The target is a phosphotyrosine protein phosphatase from Archaea.

Target sequence: MNLLFICNYGQNRSRTGAEVFAGQGYQTRYAGIYNSNRPVTGELLAWTDKIFVFEQEQVNYIQTHWPDPEKRIFNLDISSRYCYGNPALGRLIREKAGAWL

Starting nanobody, numbered sequentially along the chain: QVQLVESGGGLVQAGGSLRLSCAASGFTVSDNIMHWYRQAPGKEREWVAAISNNGNKTHYADSVKGRFTISRDNAKNTVYLQMNSLKPEDTAVYYCNVILPQPDYSVTPYWGQGTQVTVSA

Co-folded model of the target and the binder:
Amino acid sequence: MNLLFICNYGQNRSRTGAEVFAGQGYQTRYAGIYNSNRPVTGELLAWTDKIFVFEQEQVNYIQTHWPDPEKRIFNLDISSRYCYGNPALGRLIREKAGAWL
Amino acid sequence: QVQLVESGGGLVQAGGSLRLSCAASGFTVSDNIMHWYRQAPGKEREWVAAISNNGNKTHYADSVKGRFTISRDNAKNTVYLQMNSLKPEDTAVYYCNVILPQPDYSVTPYWGQGTQVTVSA
């Protein structure tokens, strides 16, 4: 199952999501809607079975640029207040995304 | 080539101390979050500690808080785990871990071979 995690800058929440599920029978990738080195692309979305985002802005961005009603976007509603590497972020992502797996 | 090599394990009496080292190559320790995990016989691998890429933020499992300290030496590209007040329940193989981003948008976990820690009563 191919999982894609998308946040604004592709540096914290989305990277953490890809890391949390990596190597557990999932193929994981991450991107940022404002990351020129790791952008969301049509090819990346086509690869993906389940799209996880962290707030409504990312839902809106994806739906505006790639309107595809067959691909469900799962908004985990996790703020950017956690620093990268905080284990609380990883546990929260595992709990909320794991509910849809 | 990415490589992690743990060392410093051994046999120690309860209440004693050990310092584990994880020598890294093929990537820069200070650019990544580094982890220690452990696995006791017949148990699943459990997370022990993490150090952030800026070195000032450390996190610990509740079972080791106050006894274990993760640190790093960027000049040697090495991560350490100082283990004090060791208990028999700390007996495990200890693994160093990093998860690195790849150009194809994926991530790849890398593990060392592990170092055995045995704490006798």

All structures and outcomes here are computed predictions, untested by experiment.

What happens when Y105F and S106L enter the binder's CDR3 together? Tyr105 lies against the target's Arg29, Ala31, Arg38, Pro39 and Leu44 and hydrogen-bonds to Tyr30, Arg38 and Pro39, while Ser106 makes a backbone hydrogen bond to Arg38. The candidate is predicted to bind far worse, with no reliable pose. Losing the tyrosine hydroxyl, which bonds to the Pro39 backbone, may matter, but so may the bulkier leucine.

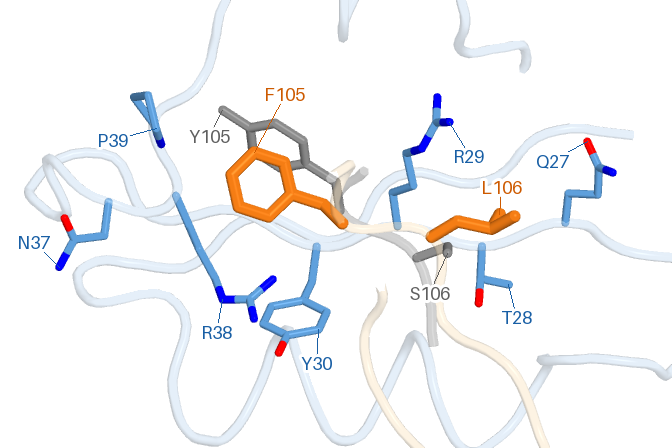
Y105F and S106L near target Arg29, Tyr30, Arg38 and Pro39, with old side chains gray, new ones orange and target residues blue. Throughout, dashed lines are the polar contacts of just the one model drawn; the text counts only contacts that most of the models share.

How does Y105W fare alone, given Tyr105's broad contact with the target? It underperforms badly in silico, and its placement is uncertain. Aromatic character is apparently not enough: tryptophan is wider and cannot put a polar group where the hydroxyl sits.

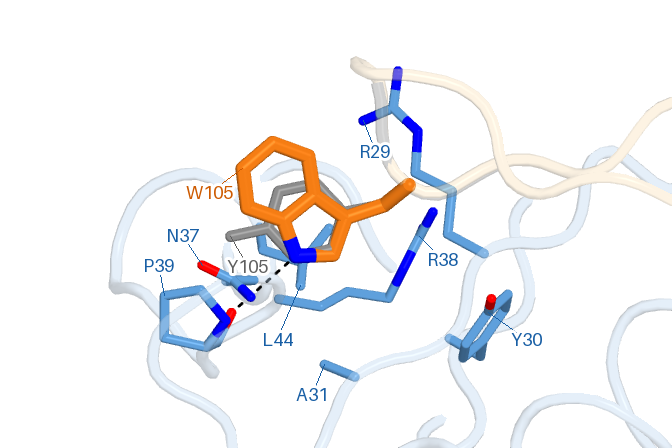
Y105W among target Arg29, Ala31, Arg38, Pro39 and Leu44.

What does V107W do in CDR3, where valine rests against target Ala18, Glu19 and Tyr30? Predicted affinity is much lower, and no dependable complex emerges. The indole ring probably needs more room than this spot offers.

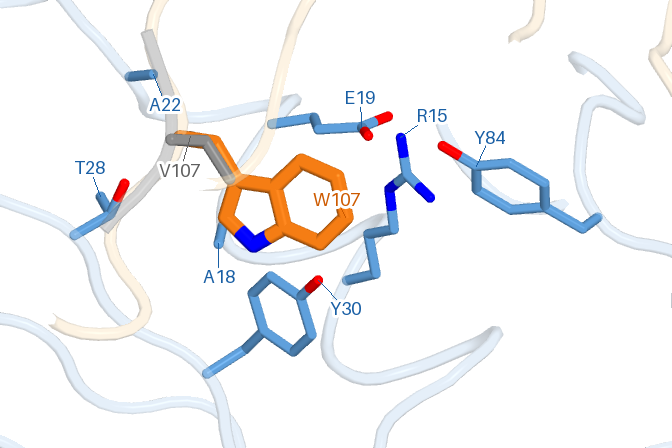
V107W overlaid on the parent's pose, near target Ala18, Glu19 and Tyr30.

What if Y105F is paired with D104N, at the residue that makes a backbone hydrogen bond to target Arg29? The candidate is predicted to bind much worse and has no settled pose. The tyrosine hydroxyl is missing again, though removing a negative charge near an arginine could also contribute.

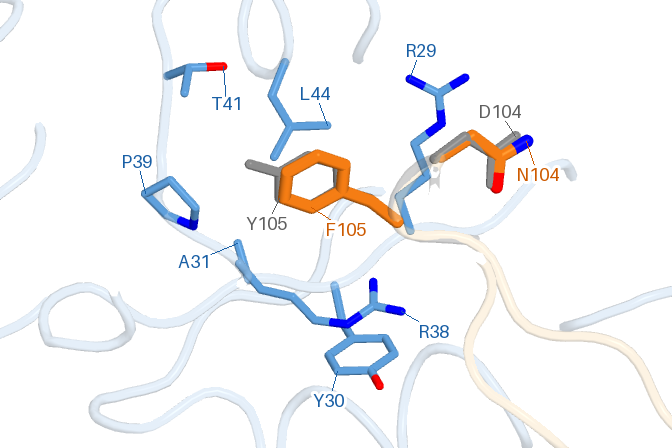
D104N and Y105F near target Arg29, Tyr30, Arg38 and Pro39.

How do S106Q and V107L affect the stretch that bonds to target Arg38 and touches Ala18, Glu19 and Tyr30? They underperform by a wide margin in silico, leaving the binding mode unresolved. Both side chains grow, so crowding is plausible at either position.

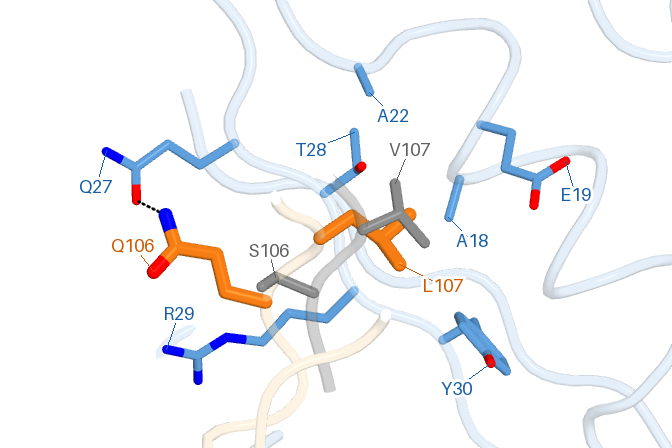
S106Q and V107L near target Ala18, Glu19, Arg29 and Tyr30.

What follows from N32V in CDR1, where asparagine hydrogen-bonds to target Arg15? Predicted affinity is lower. Val32 makes no lasting contact, and the binder's Ser106 also loses its bond to Arg38. Valine's side chain cannot accept a hydrogen bond from arginine, which likely explains the local loss.

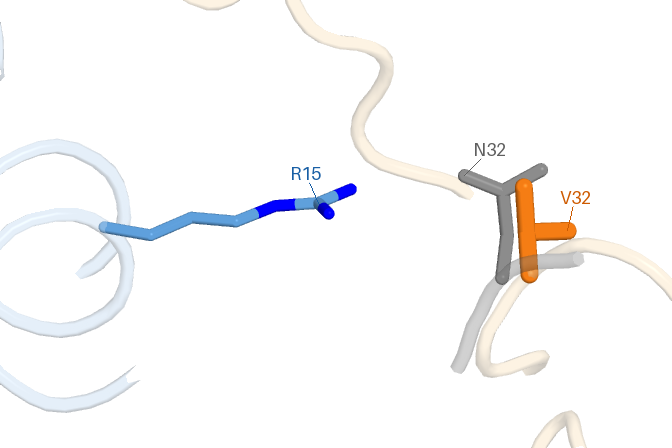
N32V beside target Arg15.

What is the effect of P101K, at a CDR3 proline nestled against target Arg15 and Tyr30? The candidate is predicted to bind far worse and cannot be placed with confidence. Proline's compact ring probably both fits this surface and stiffens the loop, whereas lysine is flexible and brings positive charge toward an arginine.

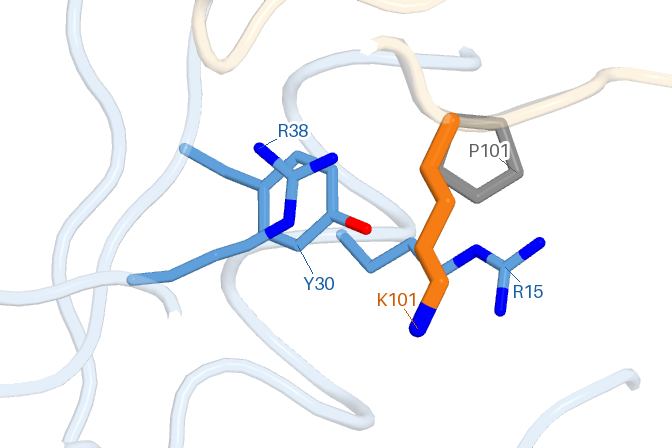
P101K near target Arg15, Tyr30 and Arg38.

How does V107F combine with I33V, which shortens the CDR1 residue touching target Tyr84 and Gly85? Predicted affinity drops sharply, with no trustworthy pose. A ring replacing Val107 beside Ala18, Glu19 and Tyr30 recalls the tryptophan result, but thinner packing at position 33 may share the blame.

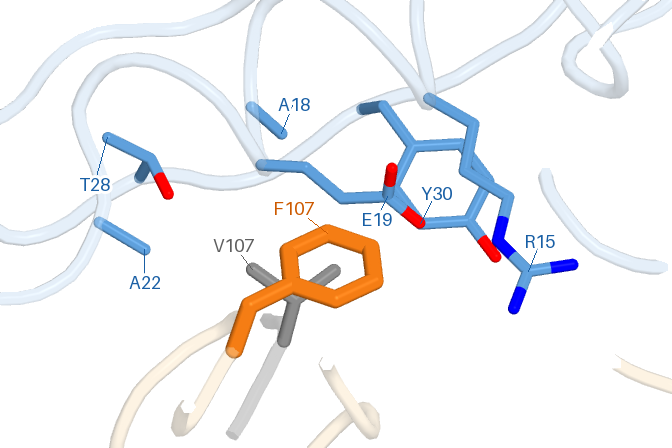
V107F near target Ala18, Glu19 and Tyr30.

What about N32D and D104L, at the residues that hydrogen-bond to target Arg15 and Arg29, respectively? The pair underperforms severely in silico and yields no clear docking. Aspartate could in principle suit Arg15, so losing the acid at 104 is a reasonable suspect, though the effects cannot be separated.

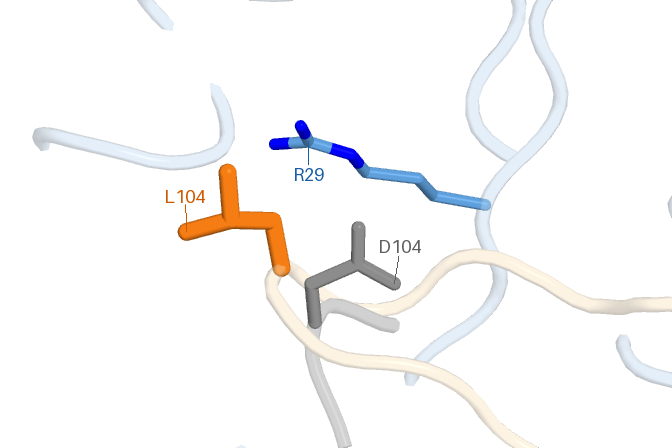
D104L beside target Arg29.

What comes of Y105D with S106T, at neighbors that both bond to target Arg38? The candidate is predicted to bind much worse, and its pose is undetermined. Aspartate complements arginine in charge but is probably too short to replace the ring's packing. Threonine's part is unknown.

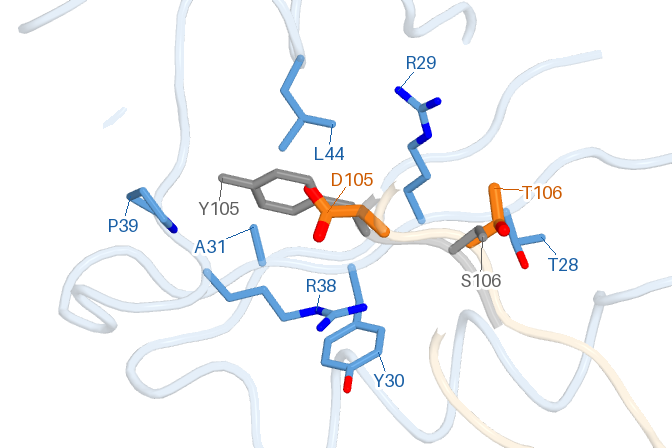
Y105D and S106T overlaid on the parent's pose, near target Arg29, Arg38 and Pro39.

How does the longer acid of Y105E behave where tyrosine meets target Arg29 and Arg38? Predicted affinity is far lower, again without a credible complex. With every replacement tried, the site seems to need tyrosine's particular combination of ring and hydroxyl.

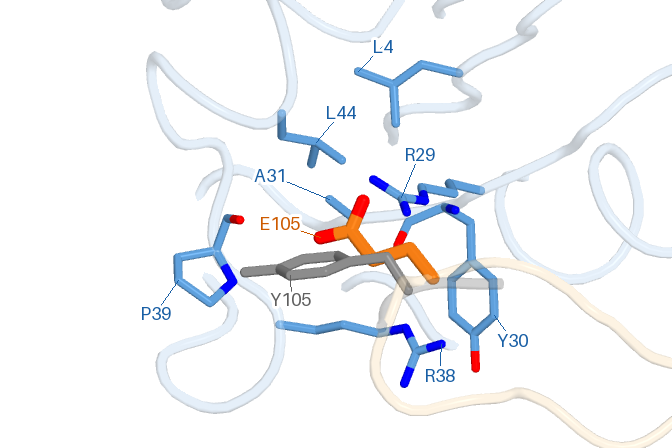
Y105E overlaid on the parent's pose, near target Arg29, Arg38, Pro39 and Leu44.

What do N32Q and P101Y do to two binder residues that contact target Arg15? This candidate underperforms heavily in silico, with no well-defined pose. Glutamine may overshoot asparagine's hydrogen-bonding position, and tyrosine gives up proline's compactness and backbone restraint.

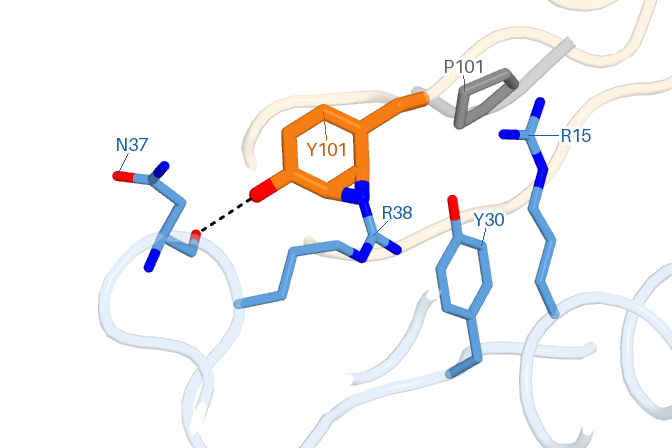
P101Y near target Arg15, Tyr30 and Arg38.

What results from N53P, at a CDR2 residue with no regular target contact, and I99F, at a CDR3 residue leaning on target Glu19? The candidate is predicted to bind better and becomes the parent sequence. Pro53 now packs against target Tyr84, while Phe99 keeps the Glu19 contact and gains a backbone hydrogen bond to Arg15. Proline sits well against aromatic rings, and phenylalanine may cover the target's helix more fully, so either could be responsible.

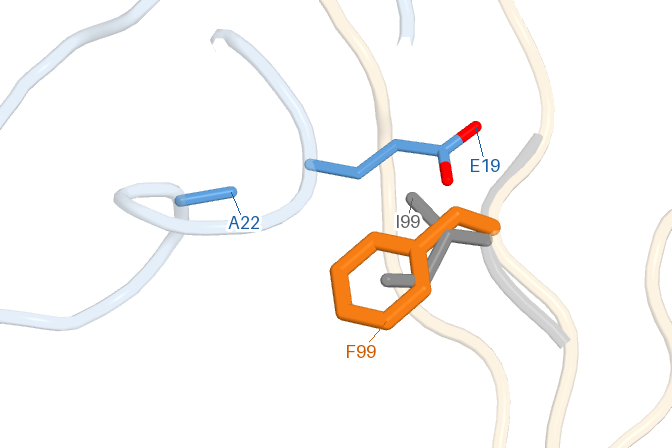
I99F beside target Glu19 and Ala22.

How does this parent respond to S52N and S106N? Its Ser52, in CDR2, only grazes target Tyr84, and its Ser106 now just brushes Thr28, Arg29, Tyr30 and Arg38. Predicted affinity is much lower. Asn52 meets Gly85, Asn106 packs against and hydrogen-bonds to Arg29, and Val107 pairs its backbone with Thr28. However, Phe99 loses its bond to Arg15, and Tyr105 loses both its backbone pairing with Tyr30 and its contact with Ala31. CDR3 seems to shift, trading its original anchoring for less useful contacts.

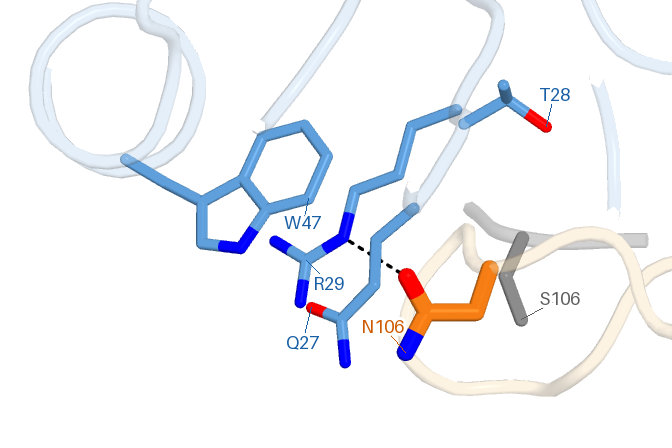
S106N near target Gln27, Thr28 and Arg29.

What happens with P53I and H59V in CDR2, where proline touches target Tyr84 and histidine covers Asn86 and Pro87? The candidate underperforms the parent sequence in silico. Ile53 leaves Tyr84 and scarcely reaches Gly85, while Val59 retains only Pro87. Reduced coverage of this target loop is the likely cost.

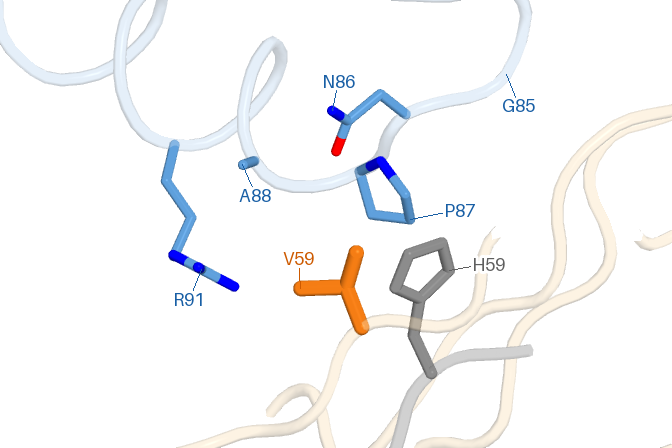
H59V near target Gly85, Asn86 and Pro87.

What does P109R do at a CDR3 position that has no persistent contact with the target? It is predicted to bind better, and the parent sequence now carries it. Arg109 makes no persistent contact either, so the contacts do not explain the gain. An effect on loop shape is possible.

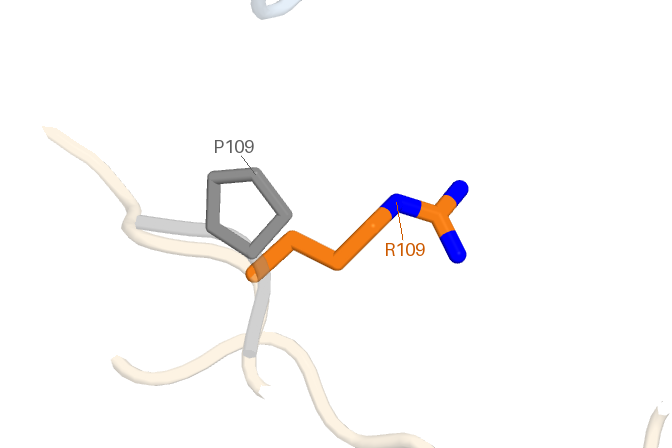
P109R, with no target residue close enough to be drawn.

How do P101I and D104G fare, with proline against target Arg15 and Tyr30 and aspartate bonded to Arg29? Predicted affinity falls steeply, and the pose is unreliable. Removing a proline and adding a glycine both free the backbone, which may undo the shape that presents Tyr105.

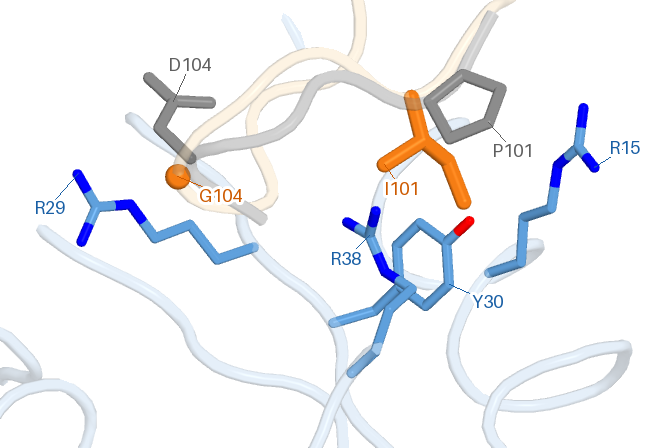
P101I and D104G overlaid on the parent's pose, near target Arg15, Arg29, Tyr30 and Arg38.

What follows from I33L, at the residue lying on target Tyr84 and Gly85, together with K57S, at a CDR2 lysine that now only skims Cys83? The candidate greatly outperforms the parent sequence in silico and replaces it. Leu33 keeps the same partners, Ser57 lightly touches Tyr84, and the binder's His59 extends its packing to Gly85. Leucine's different branching or the removal of a long charged chain may let the surfaces settle together, but neither substitution is tested alone.

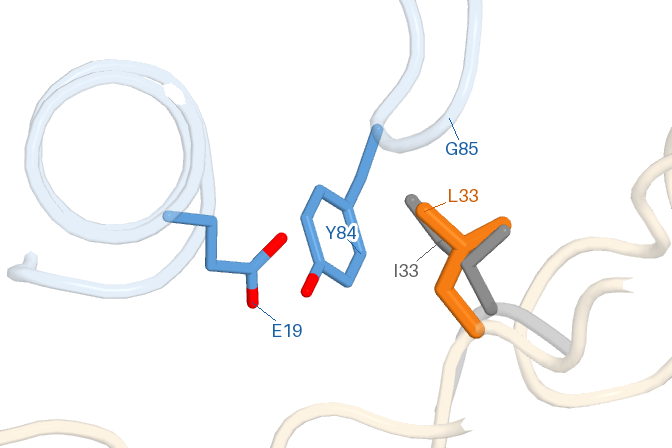
I33L near target Glu19, Tyr84 and Gly85.

The best design overall carries I33L, N53P, K57S, I99F and P109R. It has a confidently modelled interface and is predicted to bind far better than the starting nanobody.

Final sequence: QVQLVESGGGLVQAGGSLRLSCAASGFTVSDNLMHWYRQAPGKEREWVAAISPNGNSTHYADSVKGRFTISRDNAKNTVYLQMNSLKPEDTAVYYCNVFLPQPDYSVTRYWGQGTQVTVSA

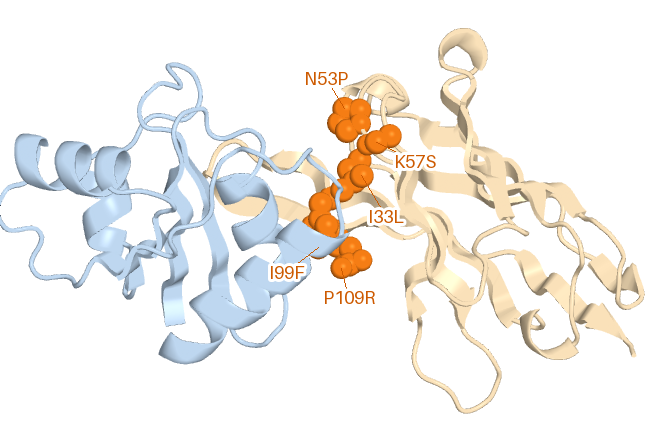
The final complex, with the target pale blue, the binder pale orange and side chains that differ from the start shown as orange spheres.

Against this target, the predictions favor a CDR3 anchored by Tyr105, its ring among target Arg29, Ala31, Arg38, Pro39 and Leu44, its backbone paired with Tyr30 and its hydroxyl bonded to Pro39. Around it, they favor a rigid Pro101, a compact Val107 and retention of Asp104 and the small Ser106, though those two are changed only in combinations. The target's helix is best served by Asn32 hydrogen-bonding to Arg15, with Phe99 against Glu19 and Ala22.

The target loop from Tyr84 to Pro87 appears to reward close packing by aliphatic Leu33, the rings of Pro53 and His59, and framework Trp47, with a small Ser57 alongside. Arg109 is favored for reasons the contacts leave open. The predictions argue against replacing Tyr105 or Pro101, enlarging positions 106 and 107, putting a nonpolar side chain at 32, or gaining new contacts at the expense of the CDR3 anchor.